# Substitutions in a nanobody directed at toxin FitB

The target was toxin FitB from Rosistilla.

Target sequence: MFLLDTDHVSVLQRATGHSFEQLIRRLQSVPEENVFLSIVTFHERFRGWTSLIAKAKTDASVVLAYQRLRETLQEFSDVQLADFDDAAAKVFASYRSQKIRIGTMDLRIASIAIANDLTLLTRNTVDFVRVPNLRFEDWTAA

Starting nanobody, numbered sequentially along the chain: QVQLVESGGGLVQVGGSLRLSCVVSGSIDDLPVMGWYRQAPGKRREMVADIRSSGRTRYAGSVKGRFTISRDNAKKTSYLQMNNVKPEDTGVYYCRLVYGINYWGQGTQVTVSS

Structure prediction before any mutation:
């Protein structure tokens, strides 16, 4: 079973190019019930749009940002979401005590993957190699 | 380059029939889950039906026995046969493809007139 990192979700959303073709070629053999998105990806999208609203210089920019926020809500409403629950929080606390030096959001995604026995699909292999016991692969690569 | 294009919407009389089609174009060859959602004015988008690559179907209770979803994998097309339509079936019908994430069409209007 697989967990899509934010970069893989973005590749699917763009829906074009070599990275997309590699990703869908690998996903086609995976039953749809075995593919998860992270609640952290939703949080990152949401934060991006709220930051854009806060920095907007024109009403047109605010309108667009709220439209994107509404689209994000719709995009995540009917997908399989993996949560940052008590089990993930225990994994996260363990990793922090080991002083794993990656970004907080990335460590939360890794903790969700571990707690749910998921393989993380990510382009950020350089950072995630630092996380003990995490299974991760880049399905956008050749 | 994934696009979902709905067609077949329009005006239909109560108790009548209408067939919606959705063609998936682009570089996706395998379509794991295809489906239909609808949105009436002032309401949230709601599930109508879906069909898996296995052929297994699901229906909303409000449409069971009246609507039939089918697919033609060679044409990368899903169909929604709407029979015995009711005024509450009025809304914008959106094609849905699930392939890791949701992909949506632009929607086609269905208006049920009495």
């Amino acid at each position: 079973m697989f967990l899509l990192d934010t970069d893989h979700v973005s590749v699917l959303q763009r829906a074009t190019g070599h990275s997309f073709e590699q990703l869908i070629r690998r996903l086609q053999s995976v039953p749809e019930e075995n593919v998860f998105l992270s609640i952290v990806t939703f949080h990152e999208r949401f934060r991006g749009w709220t930051s854009l609203i806060a920095k907007a210089k024109t009403d047109a920019s605010v309108v667009l940002a709220y439209q994107r926020l509404r689209e994000t809500l719709q995009e995540f409403s009917d997908v399989q979401l993996a949560d940052f629950d008590d089990a993930a929080a225990k994994v996260f606390a363990s990793y922090r005590s080991q002083k794993i030096r990656i970004g907080t959001m990335d460590l939360r995604i890794a903790s969700i993957a571990i707690a749910n026995d998921l393989t993380l699909l990510t382009r950020n292999t350089v950072d995630f190699v630092r996380v003990p016991n995490l299974r991760f692969e880049d399905w956008t690569a050749a | 380059q994934v696009q979902l294009v709905e067609s077949g919407g329009g005006l239909v009389q109560v108790g009548g029939s209408l067939r919606l089609s959705c063609v998936v174009s682009g570089s996706i060859d395998d379509l794991p889950v295809m489906g239909w959602y609808r949105q009436a004015p002032g309401k949230r988008r709601e599930m109508v039906a879906d069909i898996r690559s296995s052929g297994r179907t699901r229906y909303a209770g409000s449409v069971k026995g009246r609507f039939t979803i089918s697919r033609d994998n060679a044409k990368k097309t899903s169909y929604l046969q709407m029979n015995n339509v009711k005024p509450e079936d009025t809304g914008v019908y959106y094609c849905r493809l699930v392939y890791g994430i949701n992909y949506w069409g632009q929607g086609t209007q269905v208006t049920v007139s009495s």

All structures and outcomes described here were computed, and none was confirmed by experiment.

## The end of CDR3

In round 1, Asn102→Leu in the binder's CDR3 was predicted to strongly disfavor complex formation. The asparagine had only grazed target Gln74, Glu75, Asp78 and Val79, yet the leucine variant could not be placed reliably. A hydrophobic side chain may be poorly suited to this largely polar patch.

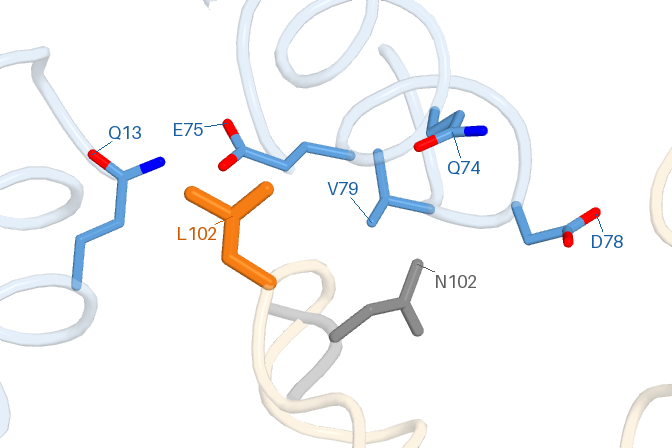
Asn102→Leu laid onto the earlier pose near target Glu75 and Asp78, with the old side chain gray, the new one orange and target residues blue. The close-ups each come from a single predicted structure, whose polar contacts are dashed; the description keeps to bonds found in a majority of the models.

In round 2, the Tyr103→Arg variant was set against the starting design, and its predicted binding was about the same. Tyrosine had packed against target Leu12 and hydrogen-bonded to its backbone, whereas arginine bonded to the backbone of target Gln13. Other contacts rearranged, including a new salt bridge from binder Arg96 to target Glu32, and gains may have offset losses. The substitution was not kept.

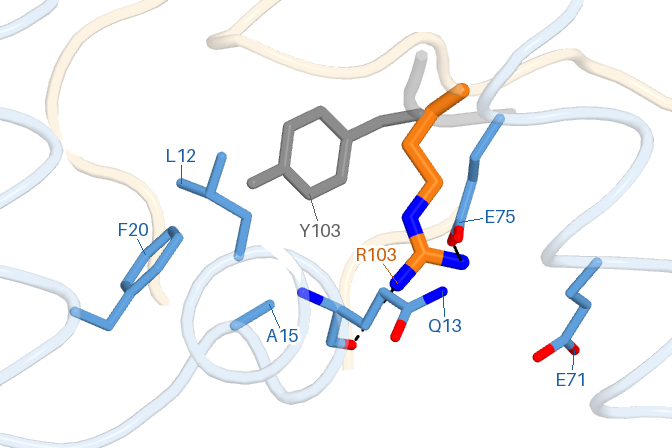
Tyr103→Arg beside target Leu12, Gln13 and Phe20.

The computed verdict on Asn102→Gly, in round 3, was reduced binding. Removing the side chain that skimmed target Glu75 and Asp78 left no dependable binding geometry. Added loop flexibility may have contributed, and asparagine was retained.

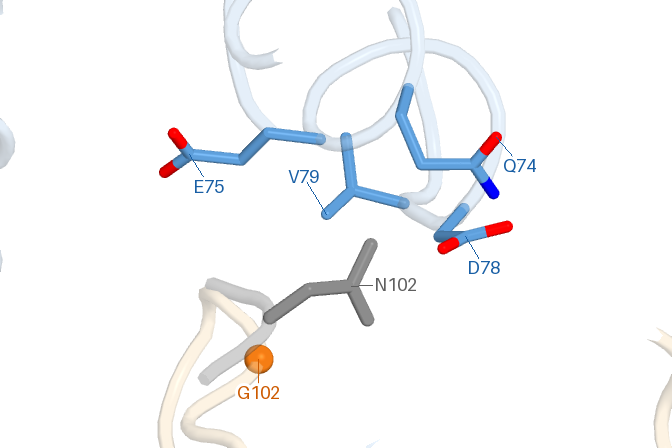
Asn102→Gly near target Gln74, Glu75, Asp78 and Val79.

## The target helix around Gln28

Round 4 flagged Tyr99→Ala for a large fall in predicted affinity. This CDR3 tyrosine had lain against target Ile24, Leu27 and Gln28, with hydrogen bonds to the backbone of Ile24 and Gln28. The alanine variant had no reliable placement, possibly because a methyl group covers too little of the helix.

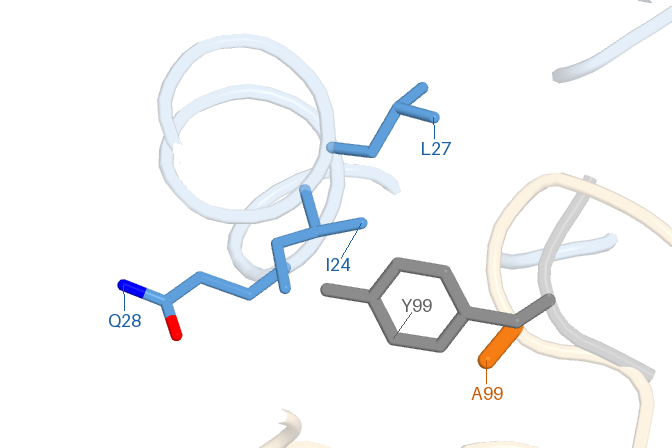
Tyr99→Ala laid onto the earlier pose beside target Ile24, Leu27 and Gln28.

In round 5, Asp30→Lys in CDR1 made the modelled nanobody bind better. Aspartate had scarcely reached target Gln28, while lysine packed against it and formed a backbone hydrogen bond with it. The longer side chain plausibly offered more packing surface, although binder Val2 lost contact with target Ala15. This variant became the best design so far.

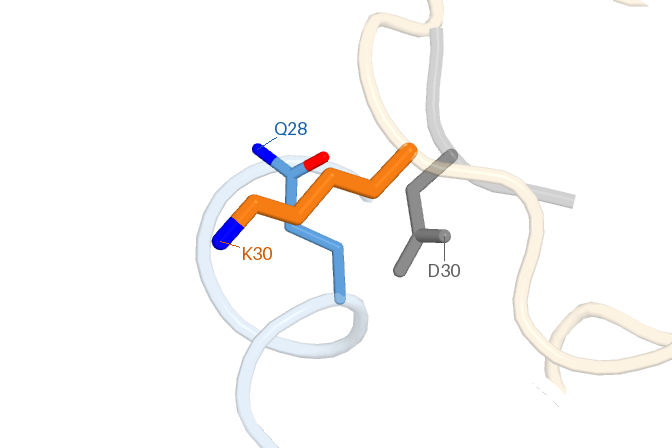
Asp30→Lys beside target Gln28.

For the binder carrying Tyr99→Asp, in round 6, predicted association was strongly disfavored relative to the new Lys30 design. The tyrosine's contacts with target Ile24, Leu27 and Gln28 gave way to an uncertain pose. A short, charged side chain would probably be costly to bury against these aliphatic residues.

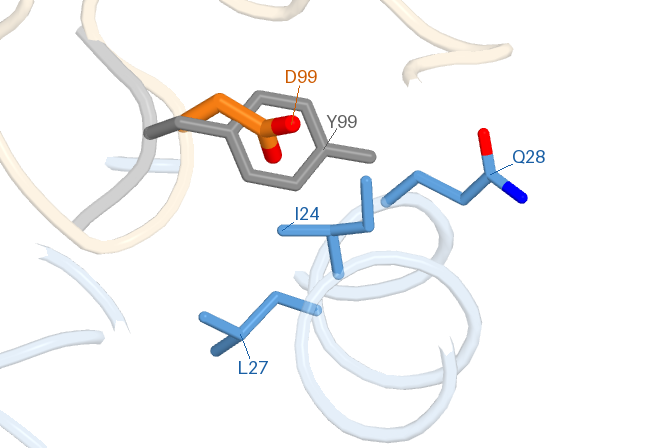
Tyr99→Asp laid onto the earlier pose beside target Ile24, Leu27 and Gln28.

## The Leu12 patch and the target's acidic loops

In round 7, Ile101→Thr in CDR3 was predicted to leave complex formation essentially unaffected. Isoleucine had packed against target Leu12, Gln13 and Leu37. Threonine lost Leu37 but added hydrogen bonds to target Gln13 and Glu75. The pose shifted, with CDR1 gaining bonds to target Gln28 as binder Val33 and Arg52 released target Glu32. These exchanges apparently balanced, and isoleucine stayed.

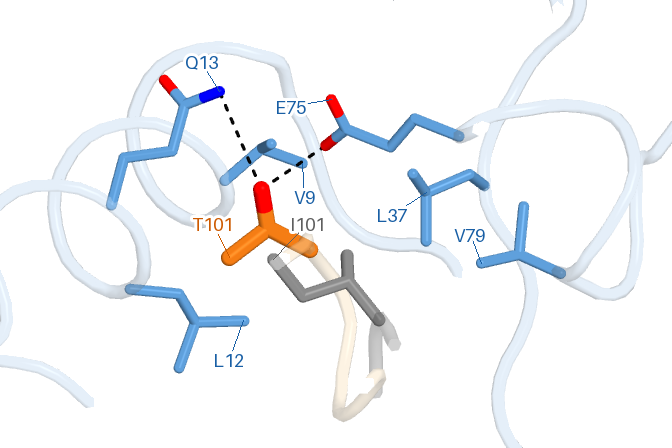
Ile101→Thr among target Leu12, Gln13, Leu37 and Glu75.

Round 8 compared Arg52→Lys in CDR2 with the best design so far and found their modelled binding indistinguishable. Arginine had packed and formed a salt bridge with target Glu32, while lysine paired with neighboring Glu33. Either cation seemed to suit this acidic stretch, and arginine was retained.

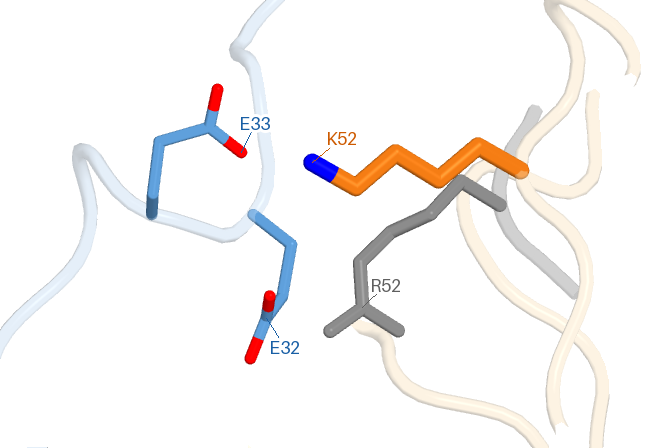
Arg52→Lys beside target Glu32 and Glu33.

The verdict on Asn102→Tyr, in round 9, was weaker predicted binding. Where asparagine had made only glancing contact, tyrosine packed against target Asp78 and hydrogen-bonded to its backbone. Binder Tyr99, however, lost its packing with target Leu27, suggesting that accommodating the ring disturbed the rest of CDR3.

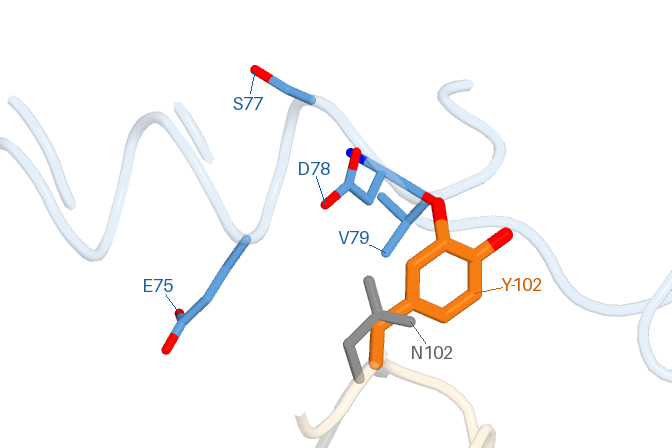
Asn102→Tyr near target Glu75, Ser77, Asp78 and Val79.

Round 10 registered a drop in computed affinity for Ile101→Met. Methionine kept contact with target Gln13 but exchanged Leu12 and Leu37 for Val9, Glu75 and Phe76. Binder Gln1 and Ser27 gained contacts, while Val33 and Arg52 lost theirs with target Glu32. The longer, flexible chain may have fitted less snugly than isoleucine.

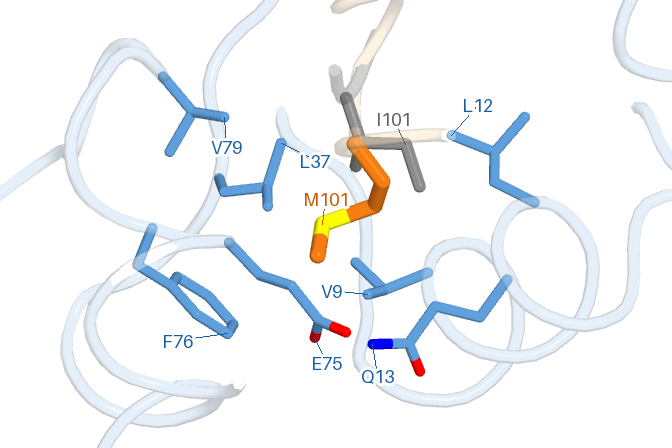
Ile101→Met among target Val9, Leu12, Gln13, Leu37, Glu75 and Phe76.

In round 11, Ile101→Tyr made the nanobody a poorer predicted binder. Tyrosine retained target Leu12 and Gln13, hydrogen-bonded to the latter and reached Glu75, but no longer met Leu37. The ring was perhaps too bulky for the site.

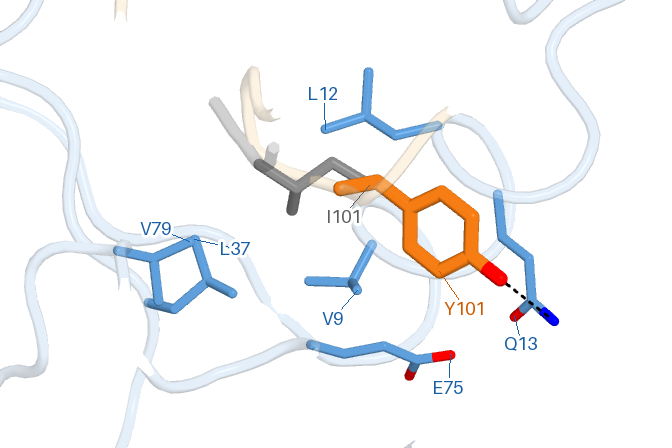
Ile101→Tyr among target Leu12, Gln13, Leu37 and Glu75.

With Tyr103→Phe, in round 12, expected association was on par with the best design so far. Removing the hydroxyl cost the hydrogen bond to the backbone of target Leu12, but the ring now packed against target Ala15 and Phe20 as well as Leu12. Broader nonpolar contact may have compensated. The substitution was not carried forward.

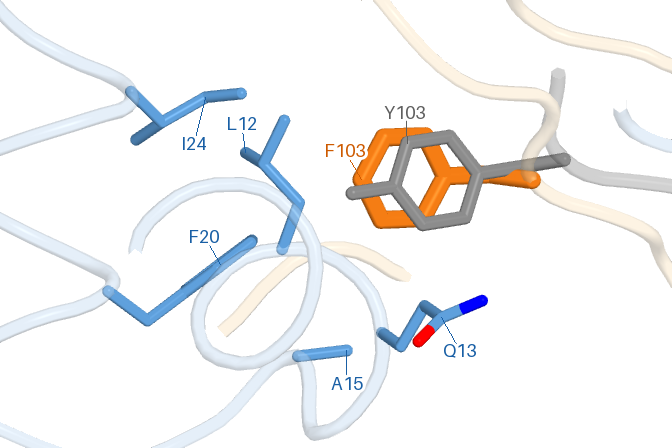
Tyr103→Phe beside target Leu12, Ala15 and Phe20.

In round 13, Ser53→Gly in CDR2 was predicted to make little difference to complex formation. Neither residue made persistent contact with the target, and the loss of packing between binder Tyr103 and target Leu12 carried no evident cost. Serine remained.

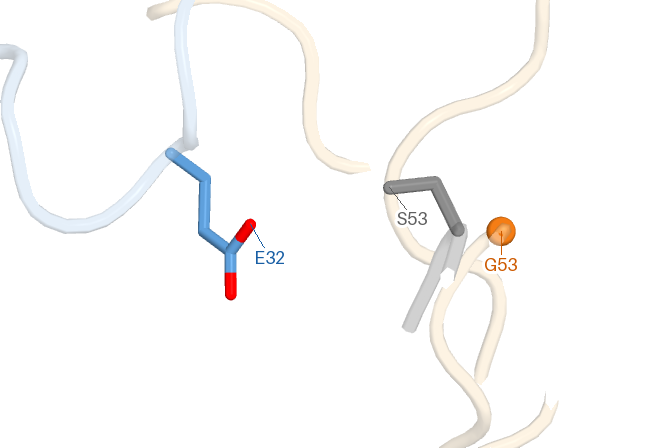
Ser53→Gly shown with target Glu32.

When the Val98→Leu variant was set against the best design so far in round 14, its predicted binding was superior. Valine at this CDR3 position had no stable target contact, and leucine merely brushed target Asp78 and Val79, while binder Ile101 lost contact with target Leu37. The contacts did not explain the gain. Leu98 was carried forward alongside Lys30.

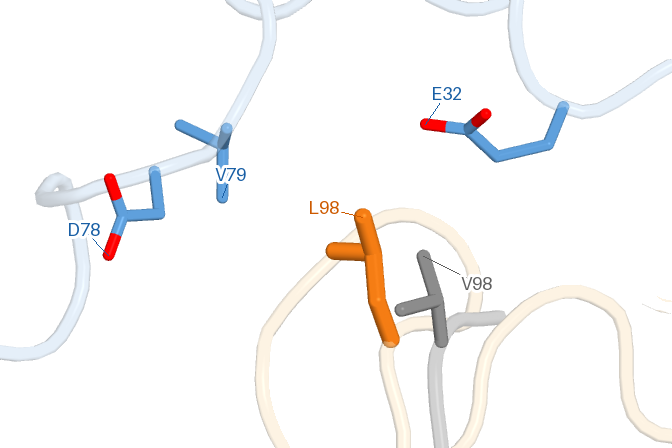
Val98→Leu shown with target Glu32, Asp78 and Val79.

## CDR3 and CDR1 against the target helices

The computed verdict on Tyr99→Ile, in round 15, was greatly improved binding. Isoleucine gave up the tyrosine's hydrogen bonds but preserved packing against target Ile24, Leu27 and Gln28. Binder Asp29 and Lys30 gained backbone hydrogen bonds with target Gln28, and Lys30 also bonded to target Ser29, although binder Pro32 and Tyr103 lost some packing. A compact hydrophobic residue may have covered the helix while letting CDR1 settle closer. This variant became the best design so far.

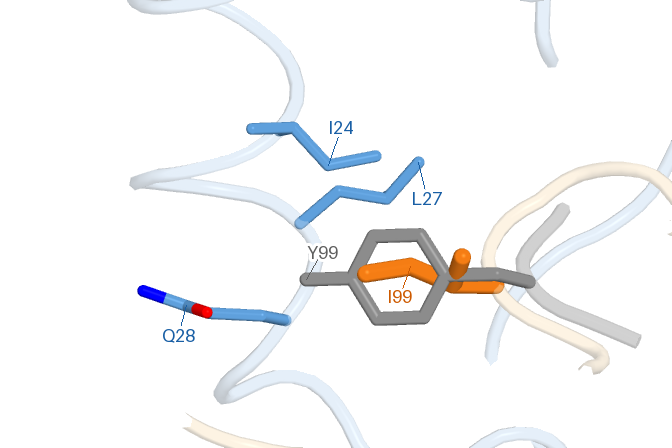
Tyr99→Ile beside target Ile24, Leu27 and Gln28.

Round 16 flagged Ile99→Asp for a steep decline in predicted affinity. Isoleucine had rested on target Ile24, Leu27 and Gln28, whereas the aspartate variant could not be positioned with confidence. As in round 6, a carboxylate appeared incompatible with this hydrophobic surface.

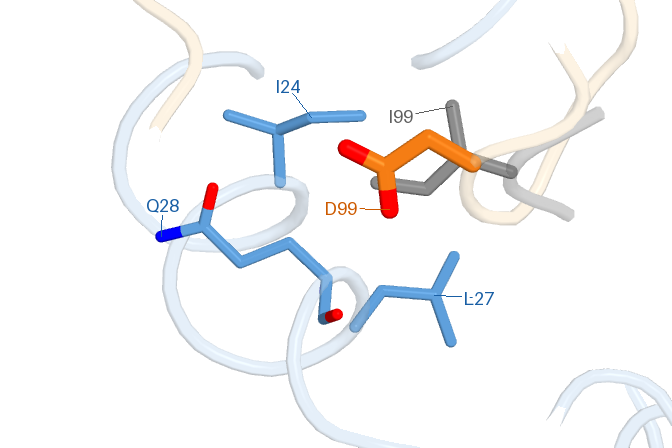
Ile99→Asp laid onto the earlier pose beside target Ile24, Leu27 and Gln28.

In round 17, Ile101→Phe made the modelled nanobody bind worse. The ring kept isoleucine's contacts with target Leu12 and Gln13 and added Val9 and Glu75. Binder Asn102 and Trp104 gained hydrogen bonds to the target backbone, but binder Lys30 and Pro32 lost contacts with target Ser29 and Gln28, respectively. Extra bulk again seemed unwelcome here, despite the new contacts.

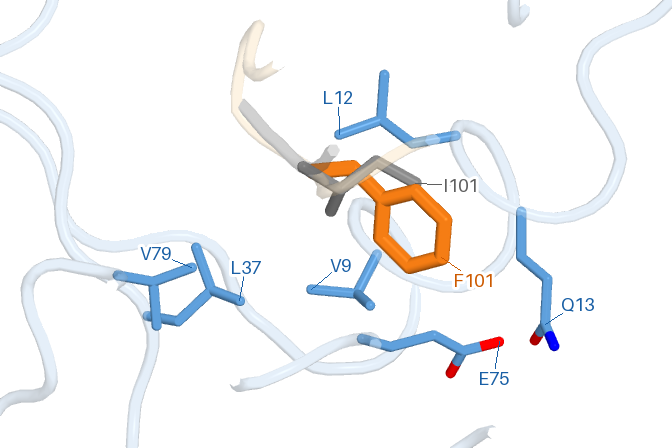
Ile101→Phe among target Val9, Leu12, Gln13 and Glu75.

For the binder carrying Asp29→Glu in CDR1, in round 18, predicted association roughly matched the best design so far. Both residues hydrogen-bonded to target Gln28 through their backbone, which probably made side-chain length unimportant. Aspartate was retained.

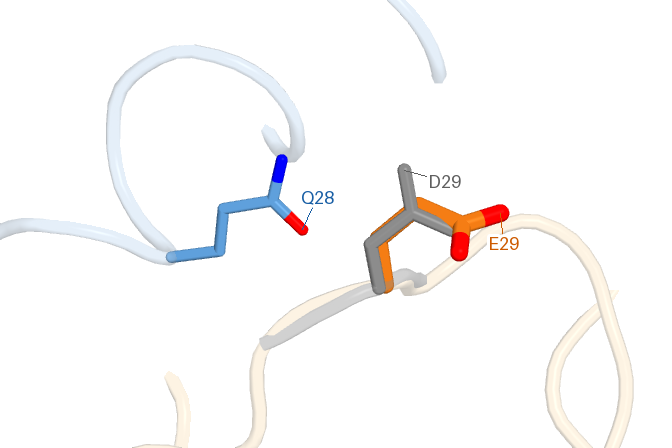
Asp29→Glu beside target Gln28.

## The interface as a whole

The best design overall carried Asp30→Lys/Val98→Leu/Tyr99→Ile. It was predicted to bind far better than the starting nanobody, and its interface was modelled with confidence.

Final sequence: QVQLVESGGGLVQVGGSLRLSCVVSGSIDKLPVMGWYRQAPGKRREMVADIRSSGRTRYAGSVKGRFTISRDNAKKTSYLQMNNVKPEDTGVYYCRLLIGINYWGQGTQVTVSS

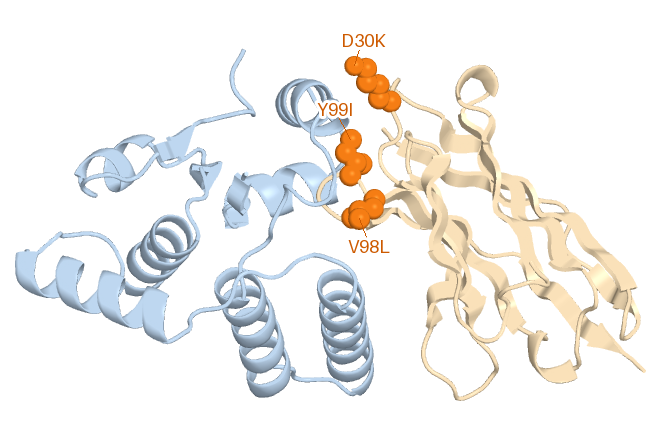
The final complex, with the target pale blue, the binder pale orange and the side chains of Asp30→Lys/Val98→Leu/Tyr99→Ile as orange spheres.

The predictions favored an interface built on compact hydrophobic residues in CDR3. Binder position 99 was best served by isoleucine against target Ile24, Leu27 and Gln28, and position 101 by a β-branched residue, isoleucine or threonine, against target Leu12 and Gln13. At binder position 102, asparagine surpassed every replacement tried and finally hydrogen-bonded to the backbone of target Asp78. Leucine was preferred to valine at 98, for reasons that remained unclear.

Around this core, the predictions favored lysine over aspartate at binder position 30, beside target Gln28 and Ser29. In the final model, binder Arg52 and Arg56 paired with target Glu32, and binder Tyr37 and Arg96 engaged target Asp78. Binder positions 29, 52, 53 and 103 tolerated the substitutions tried. The predictions argued against alanine or aspartate at 99, methionine or aromatic rings at 101, and leucine, glycine or tyrosine at 102, even where a larger side chain brought additional contacts.